Interviewer: What is the target?

Designer: A cyclic nucleotide-binding domain-containing protein from Bacteroidaceae, possibly just one domain of it. The binder is a helical minibinder of 93 residues.

Interviewer: The target sequence is: MEITMYDKLLQLPLFQGLCKTDFTNILEKVKLHFQKYTPGSYLIKQNEPCNHLVFILSGQIQSESTDEVHGYTIQEELESPTIIEPYSLFGMMTTYTASYQALTEVHTVMIDKKYVLTQLNNYTIFQLNLLNILSNRAQMAYQKLWNSHIGSTIDKITNFLQLRCTSPTGQKTLFIKMEDLAELIDDTRINVSKVLNELQQQELIELSRKKIIIPDLNRLVAYKERKLSDDSPEEETAETENSLQ

The starting binder is: NNEEKANQLFWNMALRIDIFIDQNKEELNLDPSALLDYLLGKSDSEHSFDIVQRVKKYVMDKLKDDIEETGFSKEEVEKIFIEALIEYAKKFQ

Co-folded model of the target and the binder:
């Protein structure tokens, strides 16, 4: 079924759940900036000031974030529709944490930060959507940091990836030396090597020189959960009884 | 540049077309196929003419400042509006 641009915008993150009357009032008071990007062009460069809500309406983009202090880069392939770094709009660090490059033709809409403050924050549904995005990110970060050096080597590797990825879907690529990864997760190079080779053997990752490709992070996390369950007889027994109907 | 300005104006017009038609759906008694035929010059419907004039008034009033920022002539603005309305009619015929 075909939908209007109005309905397409109403379904974007942050706007979901607004009634049509409220959304129409927003659109009449807020200036929308539409932009088209050709494949290969950059939408945003890392460290640029974040002064807009940026929505990807159609197309596919790749994010790339480099940590120069620790010497690694992470890339994520991101699908539309999505919003770019709403958590970078306010606070003490209001710069983009990654660069964003169009992989296909990409269509965006942007809203200046001033309209968030003067117009959008007057709507309870918008406030709740933004609070939930920020709260969920804070909760995830806290939990992952709290557990960052605890558990088995596979826990530490998956936690490292989950903390640094913004989306559960799409291919991820980590550019890092194995010894640097081991140091960052407080583990030995031998243990990291063993787990990475196991994950490759399971076809959950692809290893090459200074590069780890993760086609599906959800599959990697599911494998970890299954492996931890298999190493716990009480949990394995309960899981088996639940799945037998 | 002028292509970017035209694209920006087009989508802002498309959005206001969506809003106006949705808000006035029962009153307008809109038939997208009949509207499209009118916009393409295939009919002289008085009803479609009235719809176009009412939609145009709403859109031009709401985007007055945006239109002035483009610096486009009245003819260029009209062309973009008609293109946006044609796309609406095509989509829902």
């Amino acid at each position: 079924m075909e939908i209007t641009m109005y309905d397409k915008l109403l379904q974007l993150p942050l706007f979901q759940g607004l009634c049509k009357t409220d959304f129409t009032n927003i659109l009449e008071k807020v200036k929308l900036h539409f932009q088209k990007y050709t494949p290969g062009s950059y939408l945003i460069k890392q460290n640029e000031p974040c002064n807009h809500l940026v929505f990807i309406l159609s197309g596919q983009i790749q994010s790339e974030s480099t940590d120069e202090v620790h010497g690694y880069t992470i890339q994520e392939e991101l699908e539309s529709p999505t919003i770019i770094e709403p958590y970078s709009l306010f606070g003490m660090m209001t710069t983009y944490t990654a660069s964003y490059q169009a992989l296909t033709e990409v269509h965006t809409v942007m809203i200046d930060k001033k309209y968030v403050l003067t117009q959008l924050n007057n709507y309870t549904i918008f406030q709740l959507n933004l609070l939930n995005i920020l709260s969920n990110r804070a909760q995830m970060a806290y939990q992952k940091l709290w557990n960052s050096h605890i558990g088995s080597t596979i826990d530490k590797i998956t936690n490292f990836l989950q903390l640094r990825c913004t989306s559960p879907t799409g291919q991820k690529t980590l550019f890092i030396k194995m010894e640097d990864l081991a140091e960052l997760i407080d583990d030995t190079r031998i243990n990291v090597s063993k787990v990475l080779n196991e994950l490759q053997q399971q076809e959950l990752i692809e290893l090459s020189r200074k590069k780890i490709i993760i086609p599906d992070l959800n599959r990697l996390v599911a494998y970890k959960e299954r492996k931890l369950s298999d190493d716990s007889p009480e949990e394995e027994t309960a899981e088996t009884e639940n799945s037998l109907q | 540049n002028n292509e970017e300005k035209a694209n920006q104006l087009f989508w802002n017009m498309a959005l206001r077309i969506d809003i106006f038609i949705d808000q006035n759906k029962e009153e307008l008694n809109l038939d997208p196929s009949a509207l499209l035929d009118y916009l393409l010059g295939k009919s002289d419907s008085e009803h479609s003419f009235d719809i176009v004039q009412r939609v145009k008034k709403y859109v031009m009033d709401k985007l007055k400042d945006d239109i002035e920022e483009t610096g486009f002539s009245k003819e260029e603005v009209e062309k973009i509006f008609i293109e946006a309305l044609i796309e609406y009619a095509k989509k829902f015929q």

Where do they meet?

Designer: Near the target's N-terminus. The site includes helical residues M5, Y6, L9, T24, L27 and E28, a strand from H33 to K36, and loop residues such as T4, K31 and L32. The binder's first helix lies across it, with the third and fourth alongside. Every structure and outcome here is a model's prediction, with no experiment behind it.

Interviewer: Each round modifies the best design so far. What comes of E4D/K91T, in the binder's first and fourth helices?

Designer: The pair is computed to be favorable and carries forward. Binder E4 only grazes target Q35, whereas the shorter D4 hydrogen-bonds to it. T91 rests against target M1 and I3, replacing the lysine's contact with E2 and its bond to the I3 backbone. Binder D18 loses a bond to the target's M5 backbone. Either replacement could account for the gain.

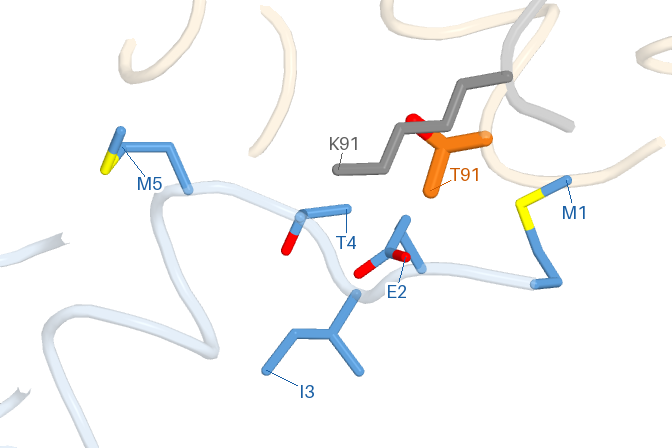
K91T beside target M1, E2 and I3, with the old side chain gray, the new one orange and target residues blue. Only one of the repeated predictions is pictured each time, with dashes for its possible hydrogen bonds; some don't hold up in repeat predictions, and the text doesn't count them.

Interviewer: What about D4P/L15P, both in the first helix?

Designer: That is a large predicted loss. P4 gives up the bond to target Q35, and P15 still meets target M5, Y6 and L9 but no longer F34. Proline lacks the backbone NH that helical hydrogen bonding needs, so it may also distort the helix, particularly midway along at 15.

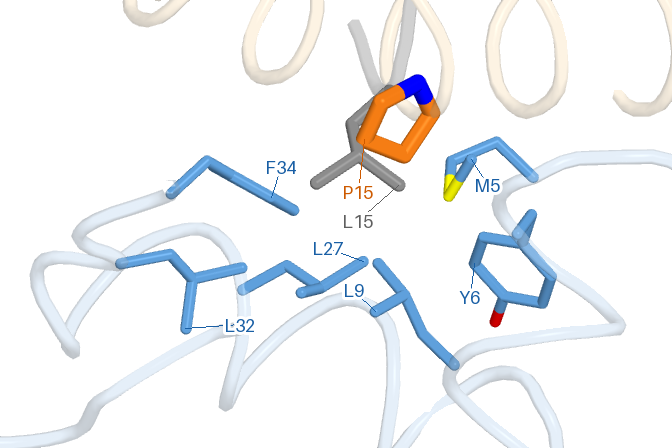
L15P among target M5, Y6, L9 and F34.

Interviewer: And Q23N/K62L, in the first and third helices?

Designer: This design is predicted to bind much more weakly. Binder residue 23 just brushes target T24 either way. K62 forms a salt bridge with target E28, while leucine can only lean against that acid. The binder's bonds from D4 to target Q35 and from D18 to the Y6 backbone also go. Losing the charge pair is a plausible cause, but it isn't isolated.

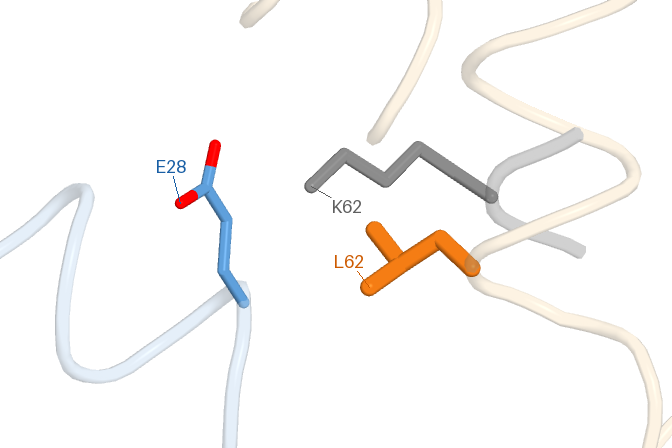
K62L next to target E28.

Interviewer: How does N12F/D18A fare in the first helix?

Designer: It is a far poorer predicted binder, and the model cannot place it reliably on the target. Binder N12 normally lies against target F34, and D18 touches T4 and Y6 while accepting a hydrogen bond from the Y6 backbone. Alanine cannot make that bond, and phenylalanine may crowd position 12, so both are suspects.

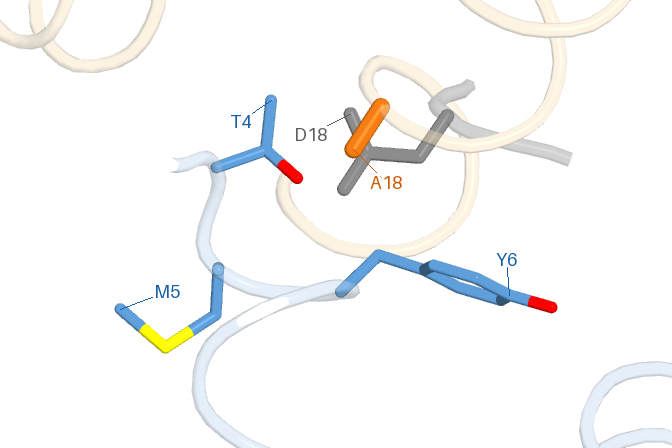
D18A near target T4, M5 and Y6.

Interviewer: What does A14L do, in the same helix?

Designer: It is computed to be unfavorable. The alanine has no lasting contact with the target, and leucine only skims target M5, so the added bulk seems to bury little. Binder D18 gains a hydrogen bond to target T4, and the contacts don't explain the loss.

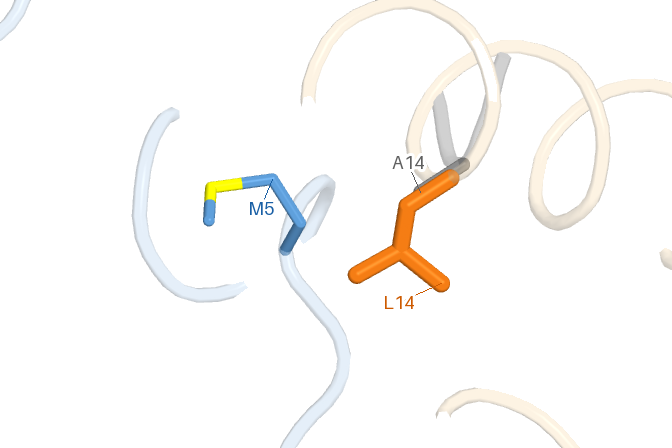
A14L beside target M5.

Interviewer: And D61E, in the third helix?

Designer: Predicted binding is essentially unchanged, so D61 stays. Neither acid engages the target, and the charge is the same.

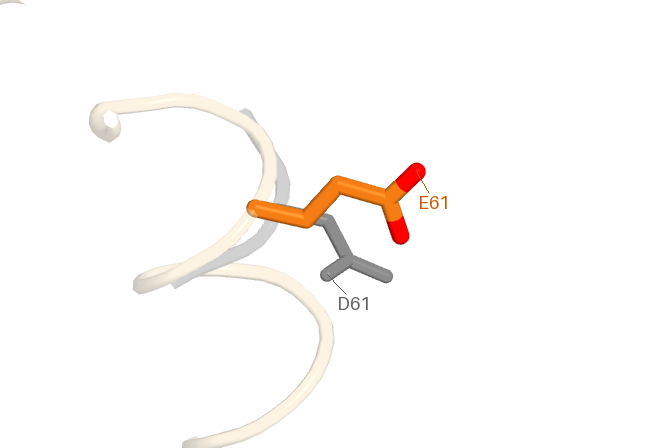
D61E, with no target residue close enough to be drawn.

Interviewer: What happens with L15F/K90E, in the first and fourth helices?

Designer: The result is expected to be a much weaker binder, with no dependable bound arrangement. Binder L15 normally nestles among target M5, Y6, L9 and F34, while K90 makes no lasting contact. That points toward position 15, though this round alone can't rule out the charge reversal.

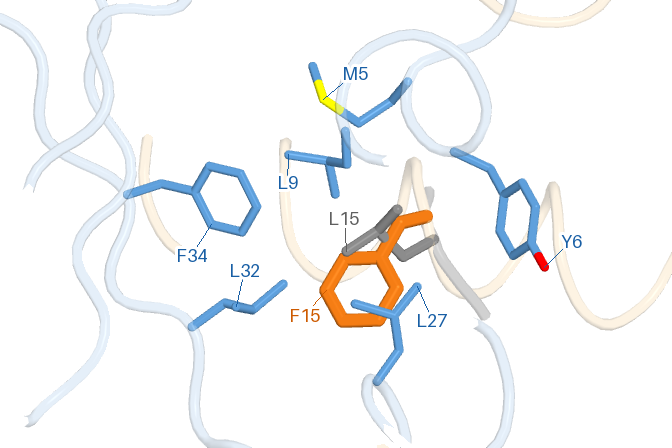
L15F among target M5, Y6, L9 and F34.

Interviewer: How about Q8W, in the first helix?

Designer: Predicted binding is far weaker. Binder Q8 hydrogen-bonds to the target backbone at L32 and F34 and lies against H33. Tryptophan keeps the L32 bond and the H33 contact but loses F34, and a new salt bridge from binder D66 to target K31 doesn't compensate. An amide can both donate and accept hydrogen bonds, which probably suits an exposed strand edge better than an indole that only donates.

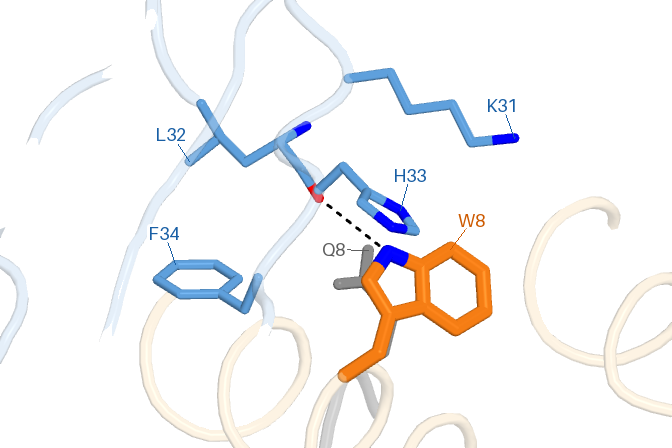
Q8W beside target K31, L32, H33 and F34.

Interviewer: What does L15F do alone?

Designer: It brings a large predicted loss, and again the model finds no convincing placement. So this replacement does the damage even without K90E. The flat, rigid ring may fit poorly where leucine sits among target M5, Y6, L9 and F34, but there are no reliable new contacts to check.

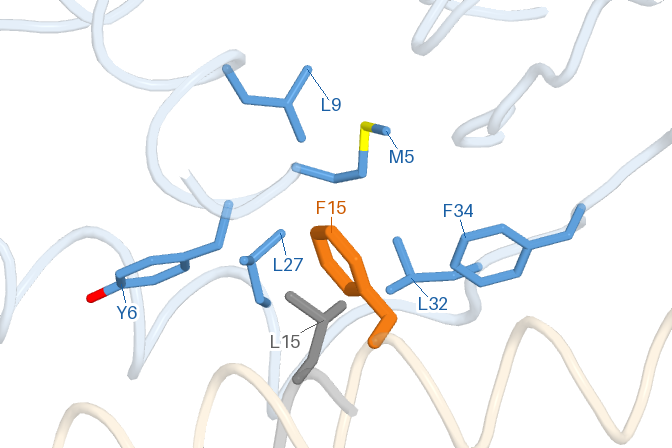
L15F with target M5, Y6, L9, L27, L32 and F34.

Interviewer: And L15I together with Y58F in the third helix?

Designer: That makes a poorer predicted binder. I15 keeps target M5, L9 and F34 but loses Y6, and binder I19 slips away from target L27. Without its hydroxyl, F58 loses the tyrosine's faint contact with target E28. Isoleucine branches nearer the backbone than leucine, which may alter the fit, but either replacement could be responsible.

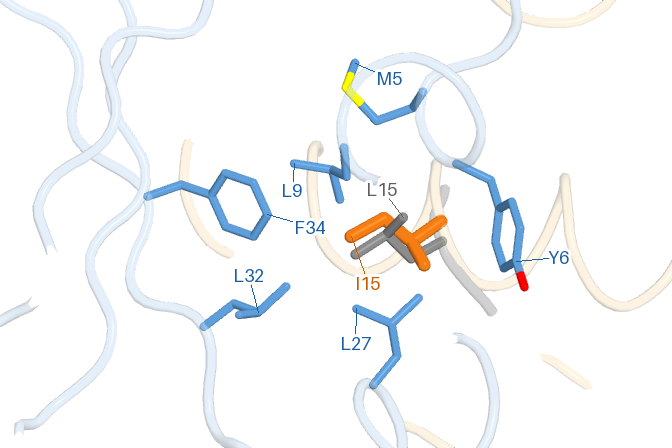
L15I among target M5, Y6, L9 and F34.

Interviewer: What about Q23T, in the first helix?

Designer: It is computed to be about neutral and isn't kept. The glutamine hardly reaches target T24, and threonine loses even that touch, so this position appears to contribute little.

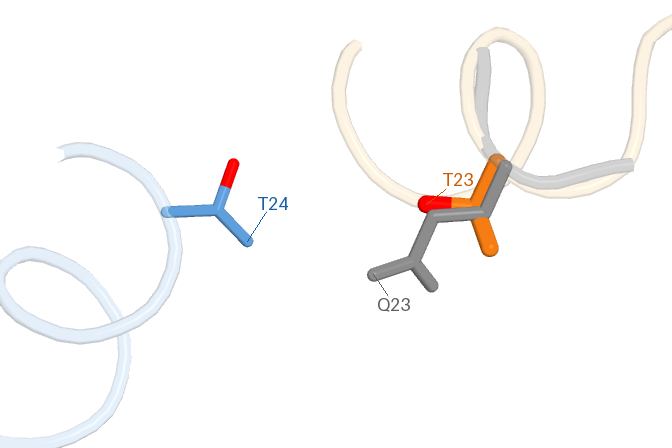
Q23T near target T24.

Interviewer: How does Q8N turn out?

Designer: It is predicted to bind more tightly and becomes the best design so far. The shorter amide keeps the bond to the target's F34 backbone and the contact with H33. It releases the L32 backbone, which binder N12 now bonds to, while binder D18 loses its bond to the Y6 backbone. Sharing the strand between neighboring asparagines may give a better fit. The N12 bond also appears with Q8W, though, so it isn't sufficient by itself.

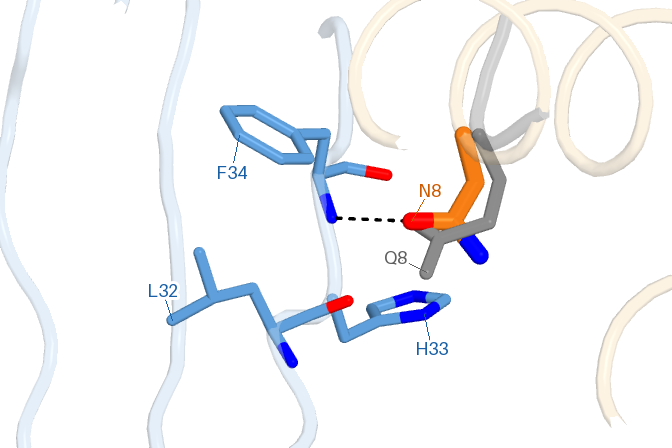
Q8N beside target L32, H33 and F34.

Interviewer: And R16W, further along that helix?

Designer: There is no real predicted change, so R16 stays. Arginine hydrogen-bonds to the target's L27 backbone, whereas tryptophan lies against L27 and E28. Meanwhile, binder I19 loses target L27, and Y58 loses a hydrogen bond that it now makes to target E28. The new surface contact may roughly offset those losses.

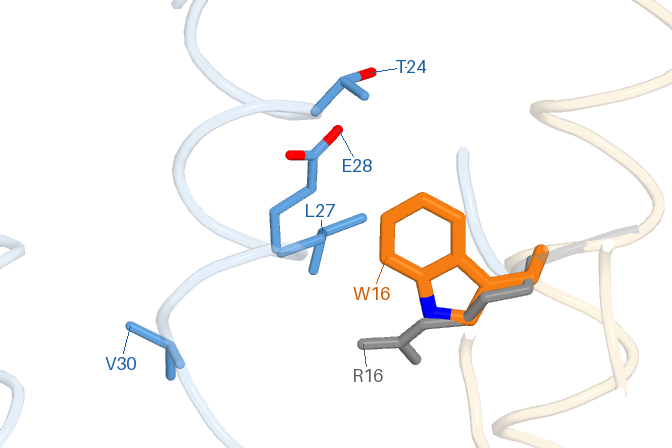
R16W near target T24, L27, E28 and V30.

Interviewer: What does E69H do in the third helix?

Designer: Predicted binding holds about level, and it isn't adopted. Binder E69 forms a salt bridge with target K31, and histidine makes no lasting contact. That bridge seems dispensable, perhaps because water competes well for exposed charges.

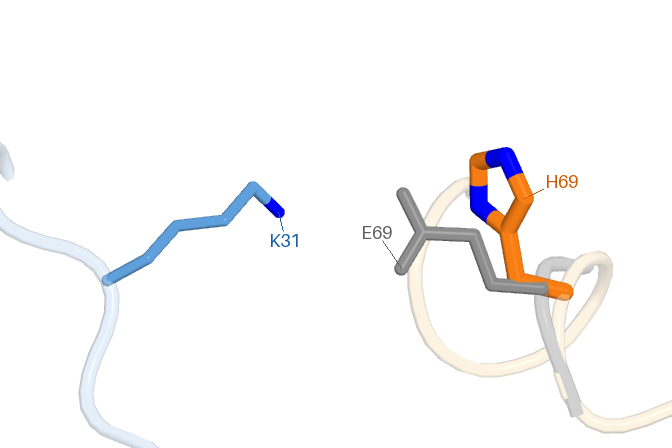
E69H near target K31.

Interviewer: What about D4S/N8Q?

Designer: The design is expected to be a weaker binder. Serine only brushes target Q35, where aspartate makes a hydrogen bond. Q8 again bonds to the target backbone at both L32 and F34, but this undoes the earlier predicted gain from Q8N. That reversal could explain the loss, leaving serine's share uncertain.

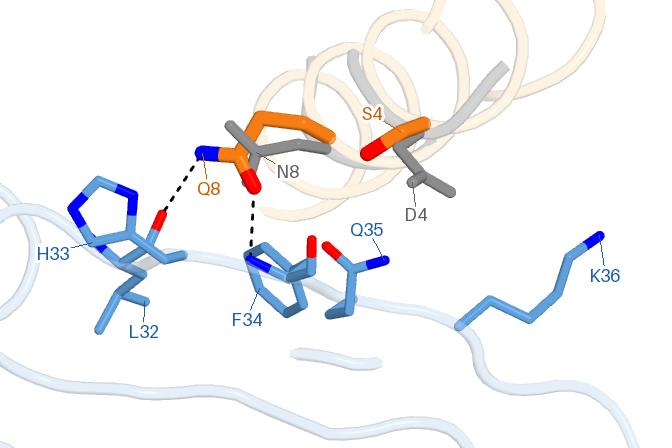
N8Q and D4S along target L32, H33, F34, Q35 and K36.

Interviewer: And N1S/R16W, which includes the loop at the binder's tip?

Designer: The pair is computed to make little difference and is set aside. Neither asparagine nor serine at position 1 engages the target. W16 again trades the arginine's backbone bond for contact with target L27 and E28.

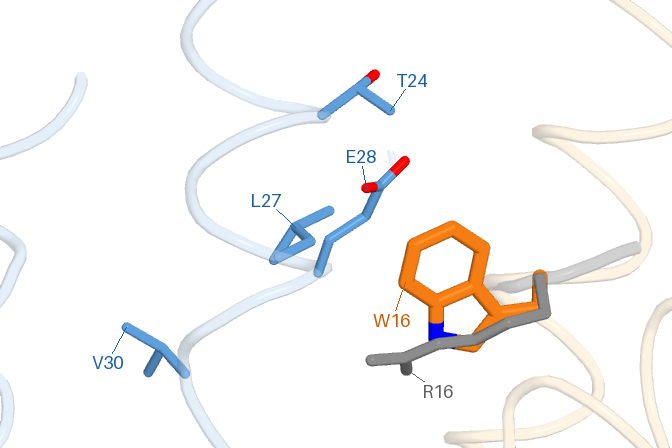
R16W beside target L27 and E28.

Interviewer: How does R16W/K90R compare?

Designer: It is about as good a predicted binder, so nothing carries forward. Position 90 stays positive and makes no lasting target contact. W16 lies against target L27 and E28 as before, with the same losses at binder I19 and Y58.

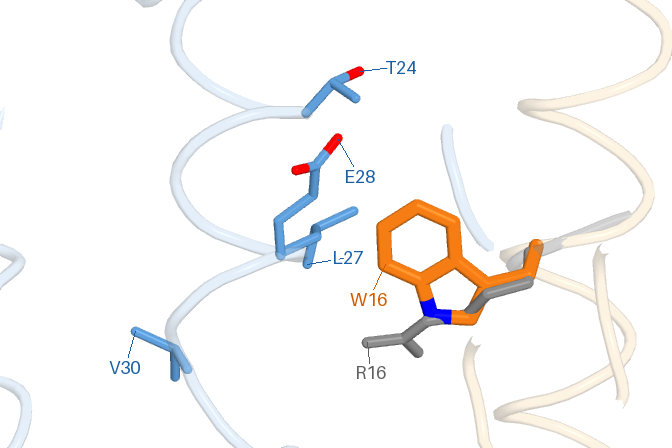
R16W with target T24, L27, E28 and V30.

Interviewer: What comes of L15W/D66Y, in the first and third helices?

Designer: Predicted binding is much the same, and the pair isn't kept. W15 retains target M5, L9 and F34, loses Y6 and reaches L27 and L32. Y66 gives up the aspartate's slight touch on target K31. Binder R16 and I19 lose target L27, while D18 gains bonds to the target's M5 and Y6 backbone. Since tryptophan is accommodated, at least alongside D66Y, size alone can't explain the phenylalanine result.

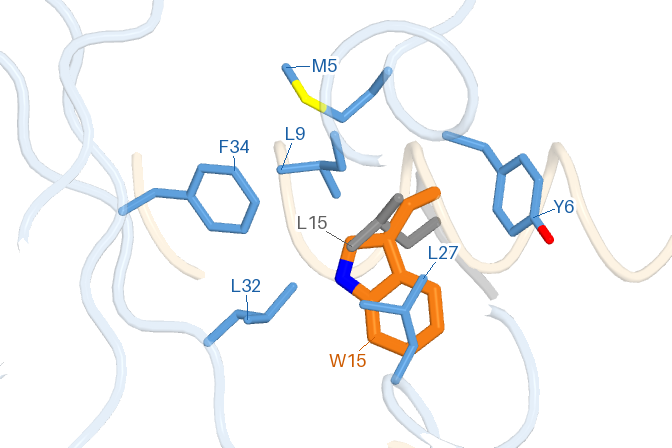
L15W among target M5, L9, L27, L32 and F34.

Interviewer: Which design is best overall?

Designer: The one carrying E4D/Q8N/K91T. It is predicted to bind far more tightly than the start, with a confidently modelled interface.

Its sequence is: NNEDKANNLFWNMALRIDIFIDQNKEELNLDPSALLDYLLGKSDSEHSFDIVQRVKKYVMDKLKDDIEETGFSKEEVEKIFIEALIEYAKTFQ

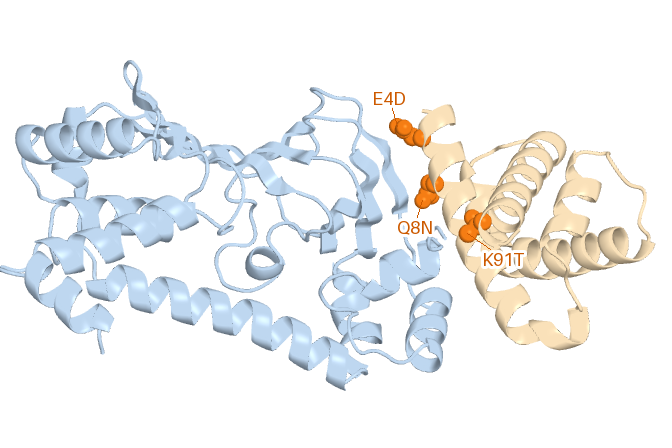
The final complex, with the target pale blue, the binder pale orange and the side chains that differ from the start as orange spheres.

Interviewer: So what does this target want from a binder?

Designer: The predictions favor a first helix that combines hydrophobic cover with short polar side chains. Binder W11, L15 and I19 cover the patch formed by target M5, Y6, L9, L27 and F34. Leucine is the best-supported choice at 15, where phenylalanine is strongly disfavored and tryptophan in a pair brings no predicted gain.

Along the target's strand, they favor a small amide at binder position 8 that bonds to the F34 backbone, with N12 bonding to the L32 backbone and D4 to Q35. At the target's N-terminus, binder D18 bonds to T4. The support for D4, T91, N12, D18 and K62 comes from paired replacements, so their individual worth is uncertain.

The predictions argue against tryptophan at 8, leucine at 14 and, less directly, prolines in the first helix. Binder positions 1, 16, 23, 61, 69 and 90 tolerate at least one alternative, but none of those improves predicted binding.